Engineer: Which surface of the target does the binder cover?

Analyst: The target is a metallophosphoesterase family protein from Methylobacterium, and the binder, an antibody Fv, covers a helix near the end of its sequence and the loops on either side. All structures and binding outcomes here are computed predictions, with no laboratory measurement behind them.

Engineer: Here is the target: MAEAWNATVRPGDTVYHLGDFALSRDAAAIERAFRRLNGRKILIVGNHDRRGRRLPWAEQHEGIREISVEGRHLVLCHYPLRSWARAFRGSLHLFGHTHGRLPGTTQSCDVGVDVWGYRPVSLSAVIDAMALSDTRPEELRTA

And here is the starting binder: VH: QVQLQQSGPELVRPGASVKMSCKASGYTVADHLTHWVKQRPGQALEWIGMIYELKSKRTLNQKFRGKATLNVDKSSNTAYMQLSSLTSEDSAVYYCARLQQYFNYWGQGTTLTVSS VL: DIQMTQSPASLSASVGETVTITCRASENIYYDLTWYQQKQGKSPQLLVYNADSLAEGVPSRFSGSGSGTQFSLKINSLQPEDFGGYFCQHKRSGRATFGGGTKLEVK

Co-folded model of the target and the binder:
Amino acid sequence: MAEAWNATVRPGDTVYHLGDFALSRDAAAIERAFRRLNGRKILIVGNHDRRGRRLPWAEQHEGIREISVEGRHLVLCHYPLRSWARAFRGSLHLFGHTHGRLPGTTQSCDVGVDVWGYRPVSLSAVIDAMALSDTRPEELRTA
Amino acid sequence: QVQLQQSGPELVRPGASVKMSCKASGYTVADHLTHWVKQRPGQALEWIGMIYELKSKRTLNQKFRGKATLNVDKSSNTAYMQLSSLTSEDSAVYYCARLQQYFNYWGQGTTLTVSS
Amino acid sequence: DIQMTQSPASLSASVGETVTITCRASENIYYDLTWYQQKQGKSPQLLVYNADSLAEGVPSRFSGSGSGTQFSLKINSLQPEDFGGYFCQHKRSGRATFGGGTKLEVK
């Protein structure tokens, strides 16, 4: 994971991790691996992050986190949402937890590292993946 | 800084095959959708297909099934399209493109001439 | 399997005139319509995305409108650099469909 992460992430980048980071029971190995990872790391807390929350994250957030990147509104949550802020205005929902079991939509996607070759994924790559979907967000289908 | 550099013009005989390249710089080609588009002189753009190597996805326009084959070489950061059983109808400019909703990048085009 | 029908196929106009190009989709595509400009011998360039949003660097004399199955591109006060090709595009499920194009020529 560290090699794949550092090949993608530069030291000046910011990475949002949507939870379930440290599932290994070896706390010393987890901390060594975390310290070797490039970038400013922000955790969106998941249901299995008891041990992982102790790592030196730059920020930690519970629940839903809304951010803007390159003029795009993103809604981040460990869990997949059926409806989210500004979906009608093109906002994107990124989630984890489901380990690829929940298919994305044209505006939502599982961005867990295990779905993406055990490395962080850029927003532009996620947009390309969502472009493959046949499915619009549930809220937009009734219009 | 994102660029798609396509291979040079091709002159081939009917019945032959040709393989065109599209080298990406400024990003990893395997991590993104690459589209291929045909344009005959003075005519509309015609979508050939797309490849998304990261998700092992390839989709072709039905018109090009059996005609076009799409591949990505990760080590050279290059997308490829092969056209087989060439006829004069295949004479065109061929583009590779990265078509996102908010941005797109097009290669400069490869001119294919199938000489009878 | 979506068909994009663009009209007119060609259009003659003078500098300073206002022109409108239309694009029809064979089924509801919501706002997922893109407009391109293509100068002769060059690669296409993005003008409008999401039916009505101007791409970076596109002059405000260009505007897009429409939704569902009916879309328009309007060019106010034509400039010499505006003559060339225009076409619409829709993408769904990784597939792209292009309109037949409009050739805008100086009168």
């Amino acid at each position: 994971m560290a090699e794949a992460w550092n090949a993608t992430v530069r030291p000046g980048d910011t990475v949002y991790h949507l939870g379930d980071f440290a599932l290994s029971r070896d706390a010393a190995a987890i901390e060594r691996a975390f310290r070797r990872l490039n970038g400013r790391k922000i955790l969106i807390v998941g249901n299995h992050d008891r041990r992982g929350r102790r790592l030196p994250w730059a920020e930690q957030h519970e629940g839903i986190r809304e951010i803007s990147v390159e003029g795009r509104h993103l809604v981040l949550c460990h869990y997949p949402l059926r409806s989210w802020a500004r979906a009608f205005r093109g906002s994107l929902h990124l989630f984890g937890h489901t380990h690829g079991r929940l298919p994305g939509t044209t505006q939502s996607c599982d961005v867990g590292v295990d779905v993406w070759g055990y490395r962080p994924v850029s927003l532009s790559a996620v947009i390309d993946a969502m472009a493959l979907s046949d499915t619009r967000p549930e809220e937009l289908r009734t219009a | 800084q994102v660029q798609l550099q396509q291979s040079g013009p091709e002159l081939v005989r009917p019945g032959a095959s040709v393989k065109m390249s599209c080298k990406a710089s400024g990003y990893t080609v395997a991590d993104h959708l690459t589209h291929w588009v045909k344009q005959r002189p003075g005519q509309a753009l015609e979508w050939i297909g797309m490849i998304y190597e990261l998700k092992s996805k390839r989709t072709l326009n039905q018109k090009f099934r059996g005609k076009a084959t799409l591949n990505v070489d990760k080590s050279s950061n290059t997308a490829y399209m092969q056209l087989s059983s060439l006829t004069s109808e295949d004479s065109a400019v061929y583009y590779c493109a990265r078509l996102q909703q908010y941005f797109n990048y097009w290669g400069q085009g490869t001119t294919l001439t199938v000489s009878s | 399997d979506i068909q994009m029908t663009q009209s007119p196929a060609s259009l003659s106009a003078s500098v300073g005139e206002t022109v409108t190009i239309t694009c029809r989709a064979s089924e509801n595509i919501y706002y997922d319509l893109t407009w391109y400009q293509q100068k002769q011998g060059k690669s296409p360039q993005l003008l409008v995305y999401n039916a009505d949003s101007l791409a970076e660097g596109v002059p405000s004399r260009f505007s897009g409108s429409g939704s569902g199955t009916q879309f328009s591109l309007k060019i106010n006060s034509l400039q010499p650099e505006d003559f060339g090709g225009y076409f619409c595009q829709h993408k769904r499920s990784g597939r792209a469909t292009f309109g037949g194009g409009t050739k805008l020529e100086v009168k």

How do they meet?

Analyst: I'll mark the binder's heavy and light chains HC and LC, numbering each sequentially; residues without a chain label belong to the target. The heavy chain covers S124, A125, D128, A129 and L132 on the helix and reaches W116, R119 and R72 nearby. The light chain meets A131 near the helix's end, then D134 and R136 in the following loop.

Engineer: In the first round, how do HC L33→R and LC Y30→G together alter the interaction?

Analyst: The predicted interaction is diminished, so the starting design remains the parent. HC L33 rests against D128 and L132, with its backbone hydrogen-bonded to D128, while LC Y30 lies against R136. The variant has no reliable pose. Placing a charge beside L132 or removing the tyrosine ring could each be responsible.

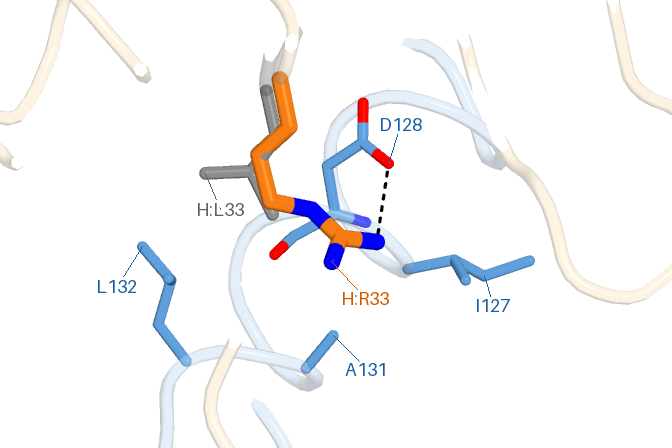
HC L33→R near I127, D128, A131 and L132, with the old side chain gray, the new one orange and target residues blue. These views use one predicted model apiece and draw its polar contacts as dashes; only those that persist from model to model count as bonds in the text.

Engineer: Is HC Y102→F with LC G94→L an upgrade or a downgrade?

Analyst: A predicted downgrade. In the parent, HC Y102 leans on R72, and LC G94 makes a backbone-to-backbone hydrogen bond with A131. The new contacts are uncertain. Leucine may crowd that close backbone approach, but the missing tyrosine hydroxyl could also matter.

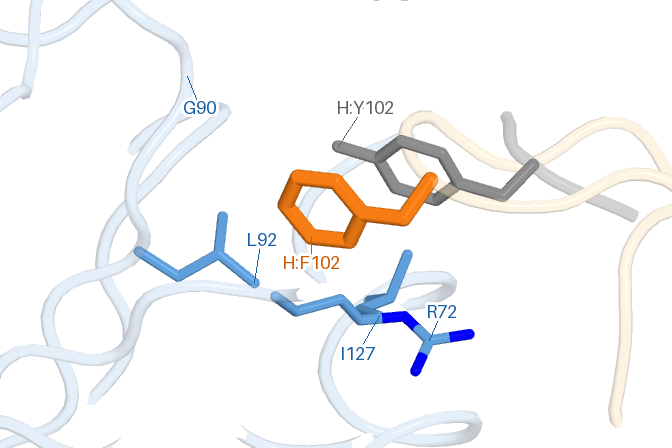
HC Y102→F with target residues R72, G90, L92 and I127.

Engineer: Does HC Q101→K with LC S93→L improve or worsen binding?

Analyst: It worsens predicted binding. HC Q101 has no consistent target contact, whereas LC S93 hydrogen-bonds to D134 and, through its backbone, to A131. The variant can't be placed with confidence. Leucine may be too bulky beside D134, though its effect can't be separated from the lysine's.

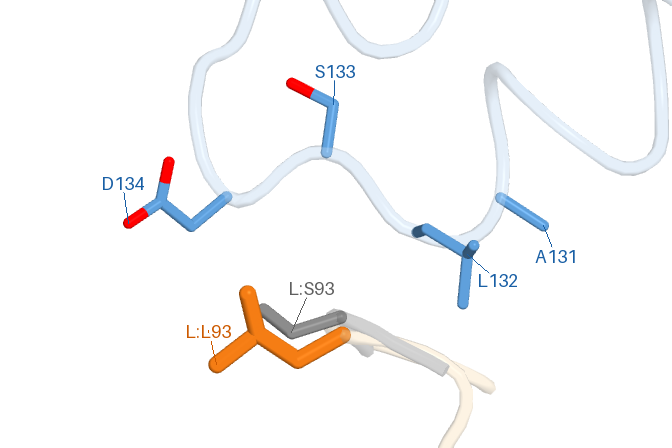
LC S93→L beside target residues A131, L132, S133 and D134.

Engineer: Say LC Y30→R goes in. Gain, loss, or no real change?

Analyst: A predicted gain, and this becomes the parent. Like the tyrosine, the arginine in CDR-L1 lies against R136, but now like charges sit close together. Elsewhere, LC D32 loses its salt bridge to R136, HC H32 switches its hydrogen bond from D128 to S124, and HC Q101 gains one to R72. The local contacts don't explain the gain; it may come from the wider rearrangement.

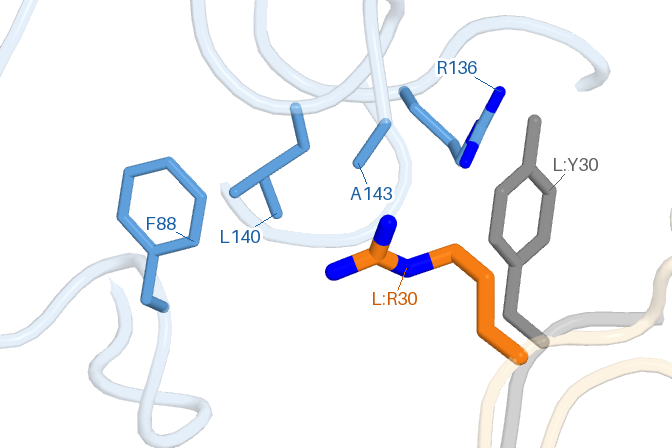
LC Y30→R with target residues F88, R136, L140 and A143.

Engineer: Does the HC K57→W variant hold onto the target as well as that parent?

Analyst: No, it is predicted to hold on far less well. HC K57, in CDR-H2, touches L132, plausibly through the hydrocarbon part of its side chain. No dependable pose emerges with tryptophan, whose rigid rings may not fit where a flexible lysine does.

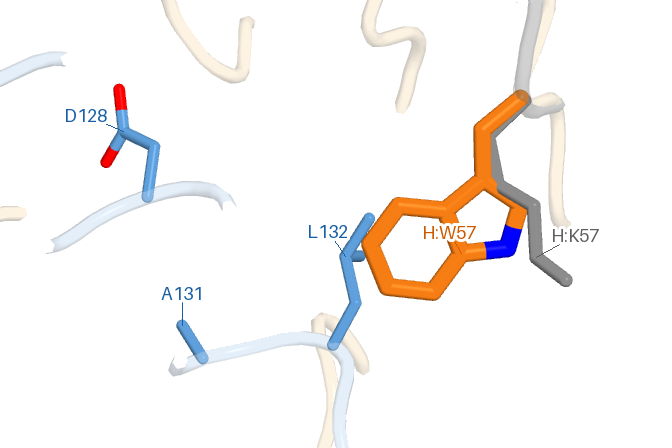
HC K57→W overlaid on the parent's pose, near D128, A131 and L132.

Engineer: Weaker or stronger: the binder with HC D31→Q?

Analyst: Much weaker, by prediction. HC D31, in CDR-H1, forms a salt bridge with R119. Glutamine can hydrogen-bond but carries no charge, and the variant's placement is unresolved. The likely inference is that this charge pair helps anchor the loop.

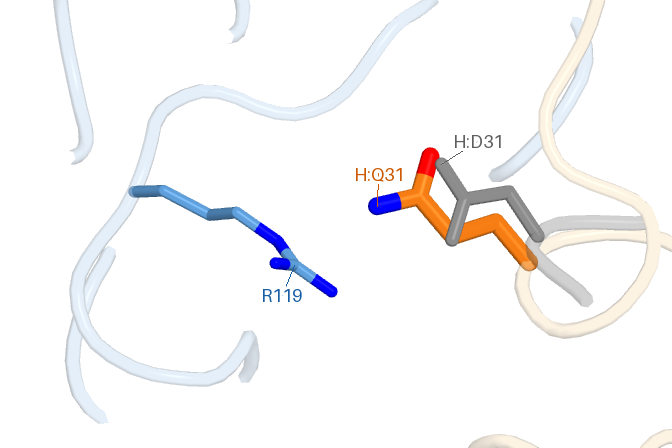
HC D31→Q beside target residue R119.

Engineer: How do HC D31→E and HC Y102→N together alter the interaction?

Analyst: The modelled interaction is diminished. The parent's residues face R119 and the R72 area respectively, but the variant gives no trustworthy contacts. Glutamate keeps the negative charge, so suspicion leans toward the lost aromatic ring, although this round isolates neither substitution.

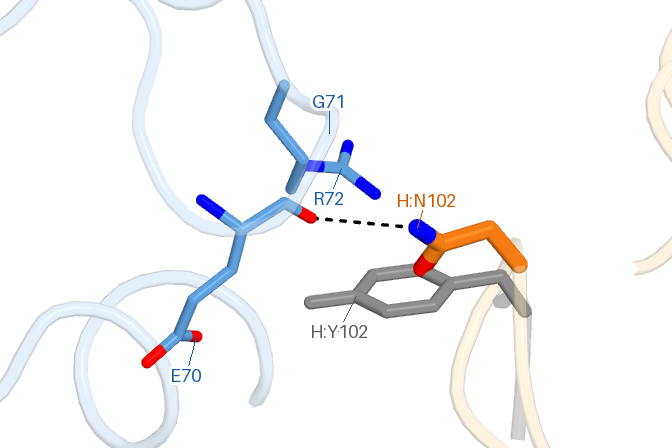
HC Y102→N with target residues E70, G71 and R72.

Engineer: Is HC L33→I with LC S93→A an upgrade or a downgrade?

Analyst: A predicted upgrade, and both substitutions carry forward. HC I33 keeps leucine's backbone hydrogen bond to D128 and its packing against D128 and L132. LC A93 keeps the backbone bond to A131 and now simply rests against D134, so serine's hydrogen bond there appears dispensable. A subtly better nonpolar fit is plausible, but neither substitution can take the credit alone.

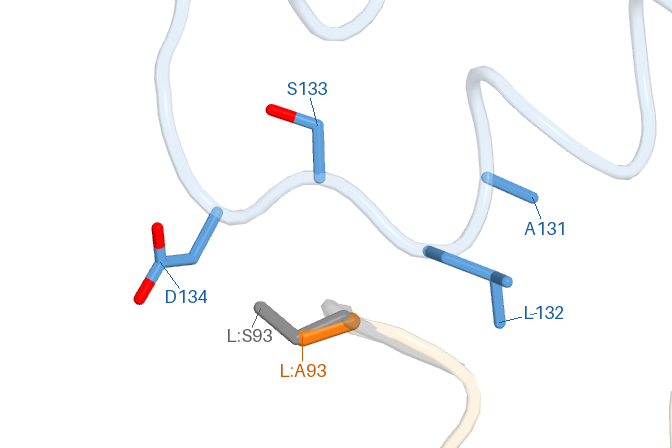
LC S93→A beside target residues A131, L132, S133 and D134.

Engineer: Can you tell me whether HC Q100→R improves or worsens binding?

Analyst: It improves predicted binding and joins the parent. In CDR-H3, the glutamine hydrogen-bonds to D128 and the backbone of S124. Arginine makes a salt bridge with D128, hydrogen-bonds to S124 and lies along I127. HC H32 also settles against D128, while HC Q101 loses its bond to R72. The charge pairing and longer reach probably outweigh having the positive R72 close by.

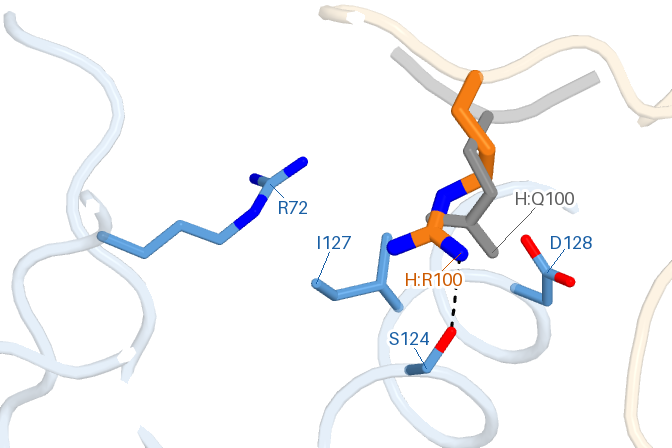
HC Q100→R among target residues R72, S124, I127 and D128.

Engineer: Suppose the next round brings HC Y52→W. Gain, loss, or no real change?

Analyst: A large predicted loss. HC Y52 sits on the helix against D128, A129 and L132 and hydrogen-bonds to the backbone of A125. With tryptophan, the binder has no convincing placement. The broader ring system may be too much for this closely fitted spot.

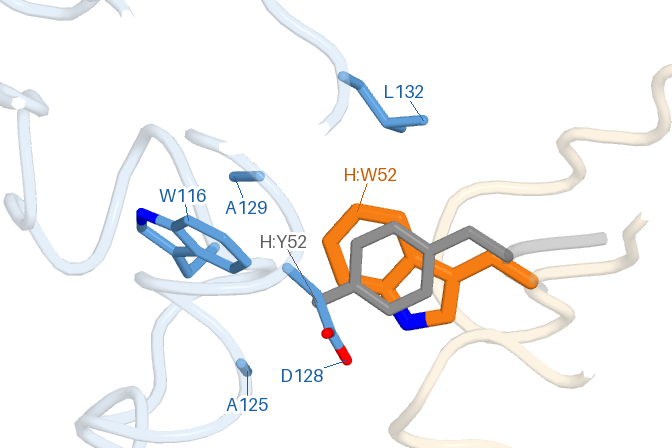
HC Y52→W with target residues W116, A125, D128, A129 and L132.

Engineer: With LC R30→Y, does the binder still hold on as well as before?

Analyst: No, it is expected to hold on less well, so arginine stays. Tyrosine still lies against R136, removes the like-charge pairing and restores the salt bridge from LC D32 to R136. That sounds favorable, so the contacts don't explain the result. Still, the preference for arginine now appears in two different parents.

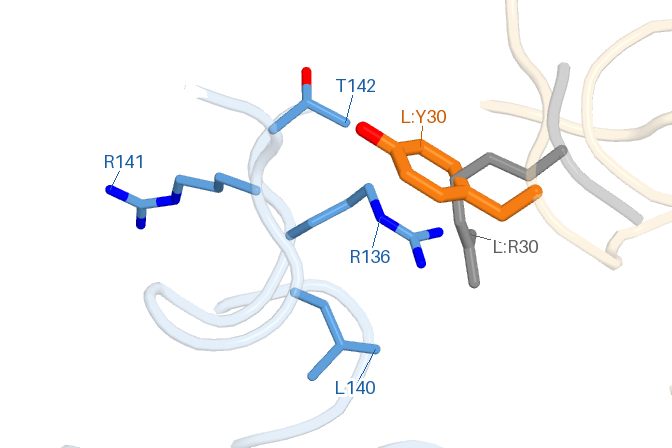
LC R30→Y with target residues R136, L140, R141 and T142.

Engineer: Weaker or stronger with HC D31→E alone?

Analyst: Neither; predicted binding is about the same, and the parent keeps aspartate. Either acid forms the salt bridge with R119. Set beside the glutamine result, this suggests that charge matters more than length here. It also points toward HC Y102→N as the trouble in the earlier pair, though the parent has since changed.

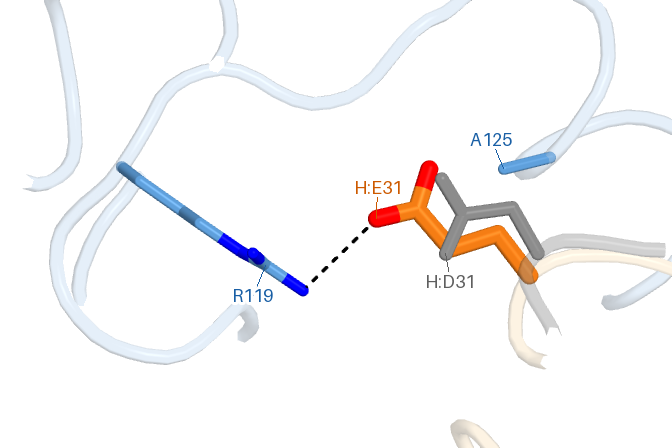
HC D31→E near target residues R119 and A125.

Engineer: How does HC Y102→L alter the interaction?

Analyst: The computed interaction is diminished. Tyrosine only grazes R72 in this parent, and leucine just brushes E70. HC R100 even gains packing against S124 and a hydrogen bond to its backbone, so the contacts offer no clear cause. Tyrosine might help support the shape of CDR-H3.

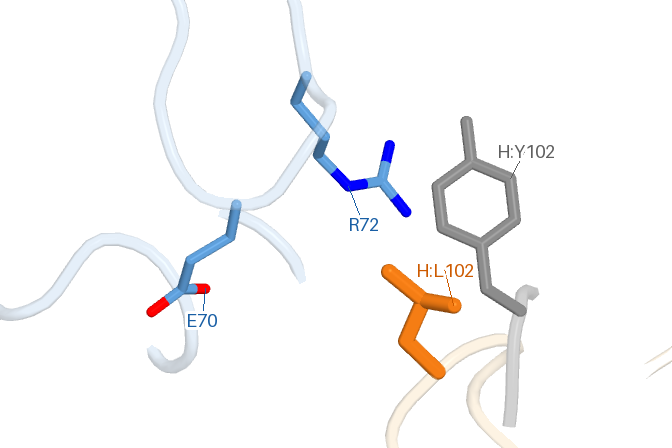
HC Y102→L near target residues E70 and R72.

Engineer: Is the LC G94→D variant an upgrade or a downgrade?

Analyst: A steep predicted downgrade. The glycine in CDR-L3 bonds backbone to backbone with A131, and the aspartate variant finds no reliable arrangement. Leucine here also belongs to a losing variant, albeit a paired one, so this close approach may need glycine's small size or backbone freedom.

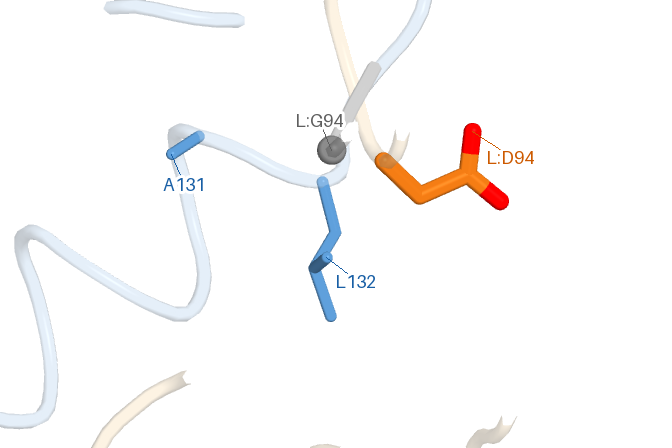
LC G94→D overlaid on the parent's pose, beside A131 and L132.

Engineer: Do HC Y52→M and HC L54→T together improve or worsen binding?

Analyst: They improve predicted binding, and both enter the parent. Methionine gives up tyrosine's hydrogen bond to A125 but keeps the packing against D128, A129 and L132 and also reaches W116. Threonine touches W116, as leucine does. HC H32 now contacts A125 and bonds to its backbone, while HC R98 and HC R100 lose their hydrogen bonds to S124, the latter packing there instead. Flexible methionine may follow this nonpolar surface better, but threonine's share is unknown.

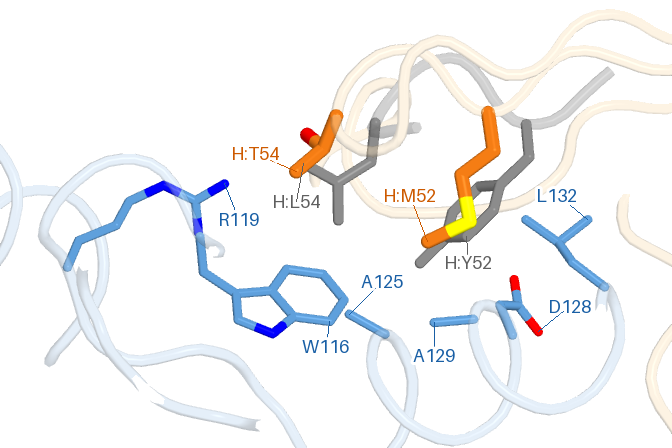
HC Y52→M and HC L54→T with target residues W116, R119, A125, D128, A129 and L132.

Engineer: Say HC D31→E and HC M52→I go in together. Gain, loss, or no real change?

Analyst: A large predicted loss, so the parent stands. HC D31 pairs with R119, and HC M52 spans W116 and the helix; where their replacements sit is uncertain. Since glutamate alone is neutral in an earlier parent, isoleucine is the likelier cause. Shorter and branched near the backbone, it may fail to follow methionine's path.

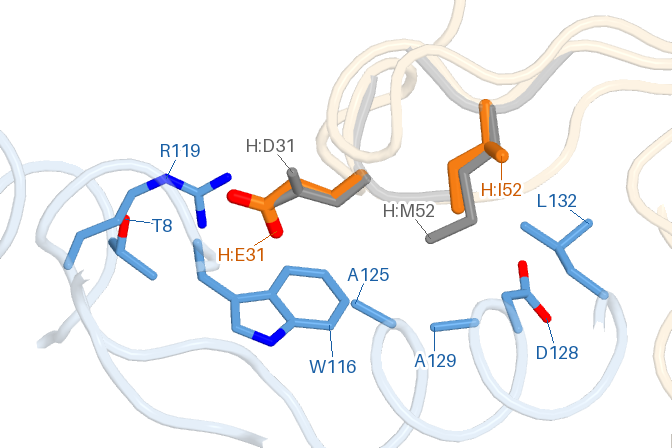
HC M52→I and HC D31→E overlaid on the parent's pose, near W116, R119, A125, D128, A129 and L132.

Engineer: Which design comes out best overall?

Analyst: The one carrying HC L33→I, HC Y52→M, HC L54→T, HC Q100→R, LC Y30→R and LC S93→A. Its predicted binding is far better than the starting design's, and its interface is modelled with confidence. Its sequence is: VH: QVQLQQSGPELVRPGASVKMSCKASGYTVADHITHWVKQRPGQALEWIGMIMETKSKRTLNQKFRGKATLNVDKSSNTAYMQLSSLTSEDSAVYYCARLRQYFNYWGQGTTLTVSS VL: DIQMTQSPASLSASVGETVTITCRASENIRYDLTWYQQKQGKSPQLLVYNADSLAEGVPSRFSGSGSGTQFSLKINSLQPEDFGGYFCQHKRAGRATFGGGTKLEVK

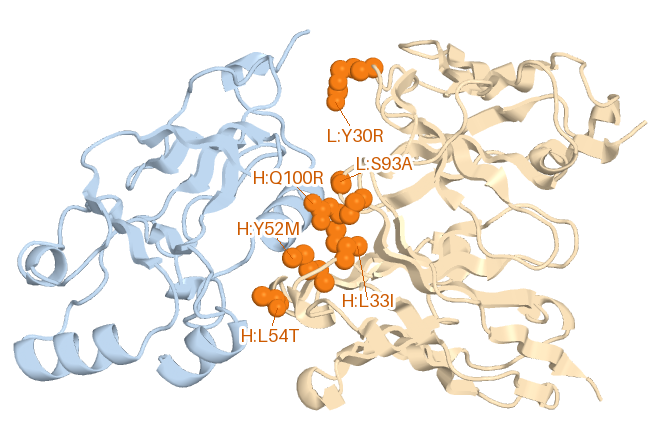
The whole final complex, with the target pale blue, the binder pale orange and side chains that differ from the start as orange spheres.

Engineer: So what does this target want from a binder?

Analyst: The predictions favor complementary charges around a closely fitted helix: an acid at HC 31 for R119, and arginine at HC 100 for D128. The nonpolar surface of W116, A129 and L132 is covered by HC I33, HC M50, HC M52 and HC T54, helped by HC K55 and HC K57. On the light chain, they favor small residues near A131 and D134, namely LC A93 and LC G94. The support for HC I33, HC M52, HC T54 and LC A93 comes from paired substitutions. Arginine at LC 30 and tyrosine at HC 102 are also preferred, for reasons the contacts leave open.

The predictions argue most strongly against a neutral glutamine at HC 31, tryptophan at HC 52 or HC 57, aspartate at LC 94 and, probably, isoleucine at HC 52. They also caution against judging a design by its polar bonds alone, since a variant can regain a salt bridge and still fare worse.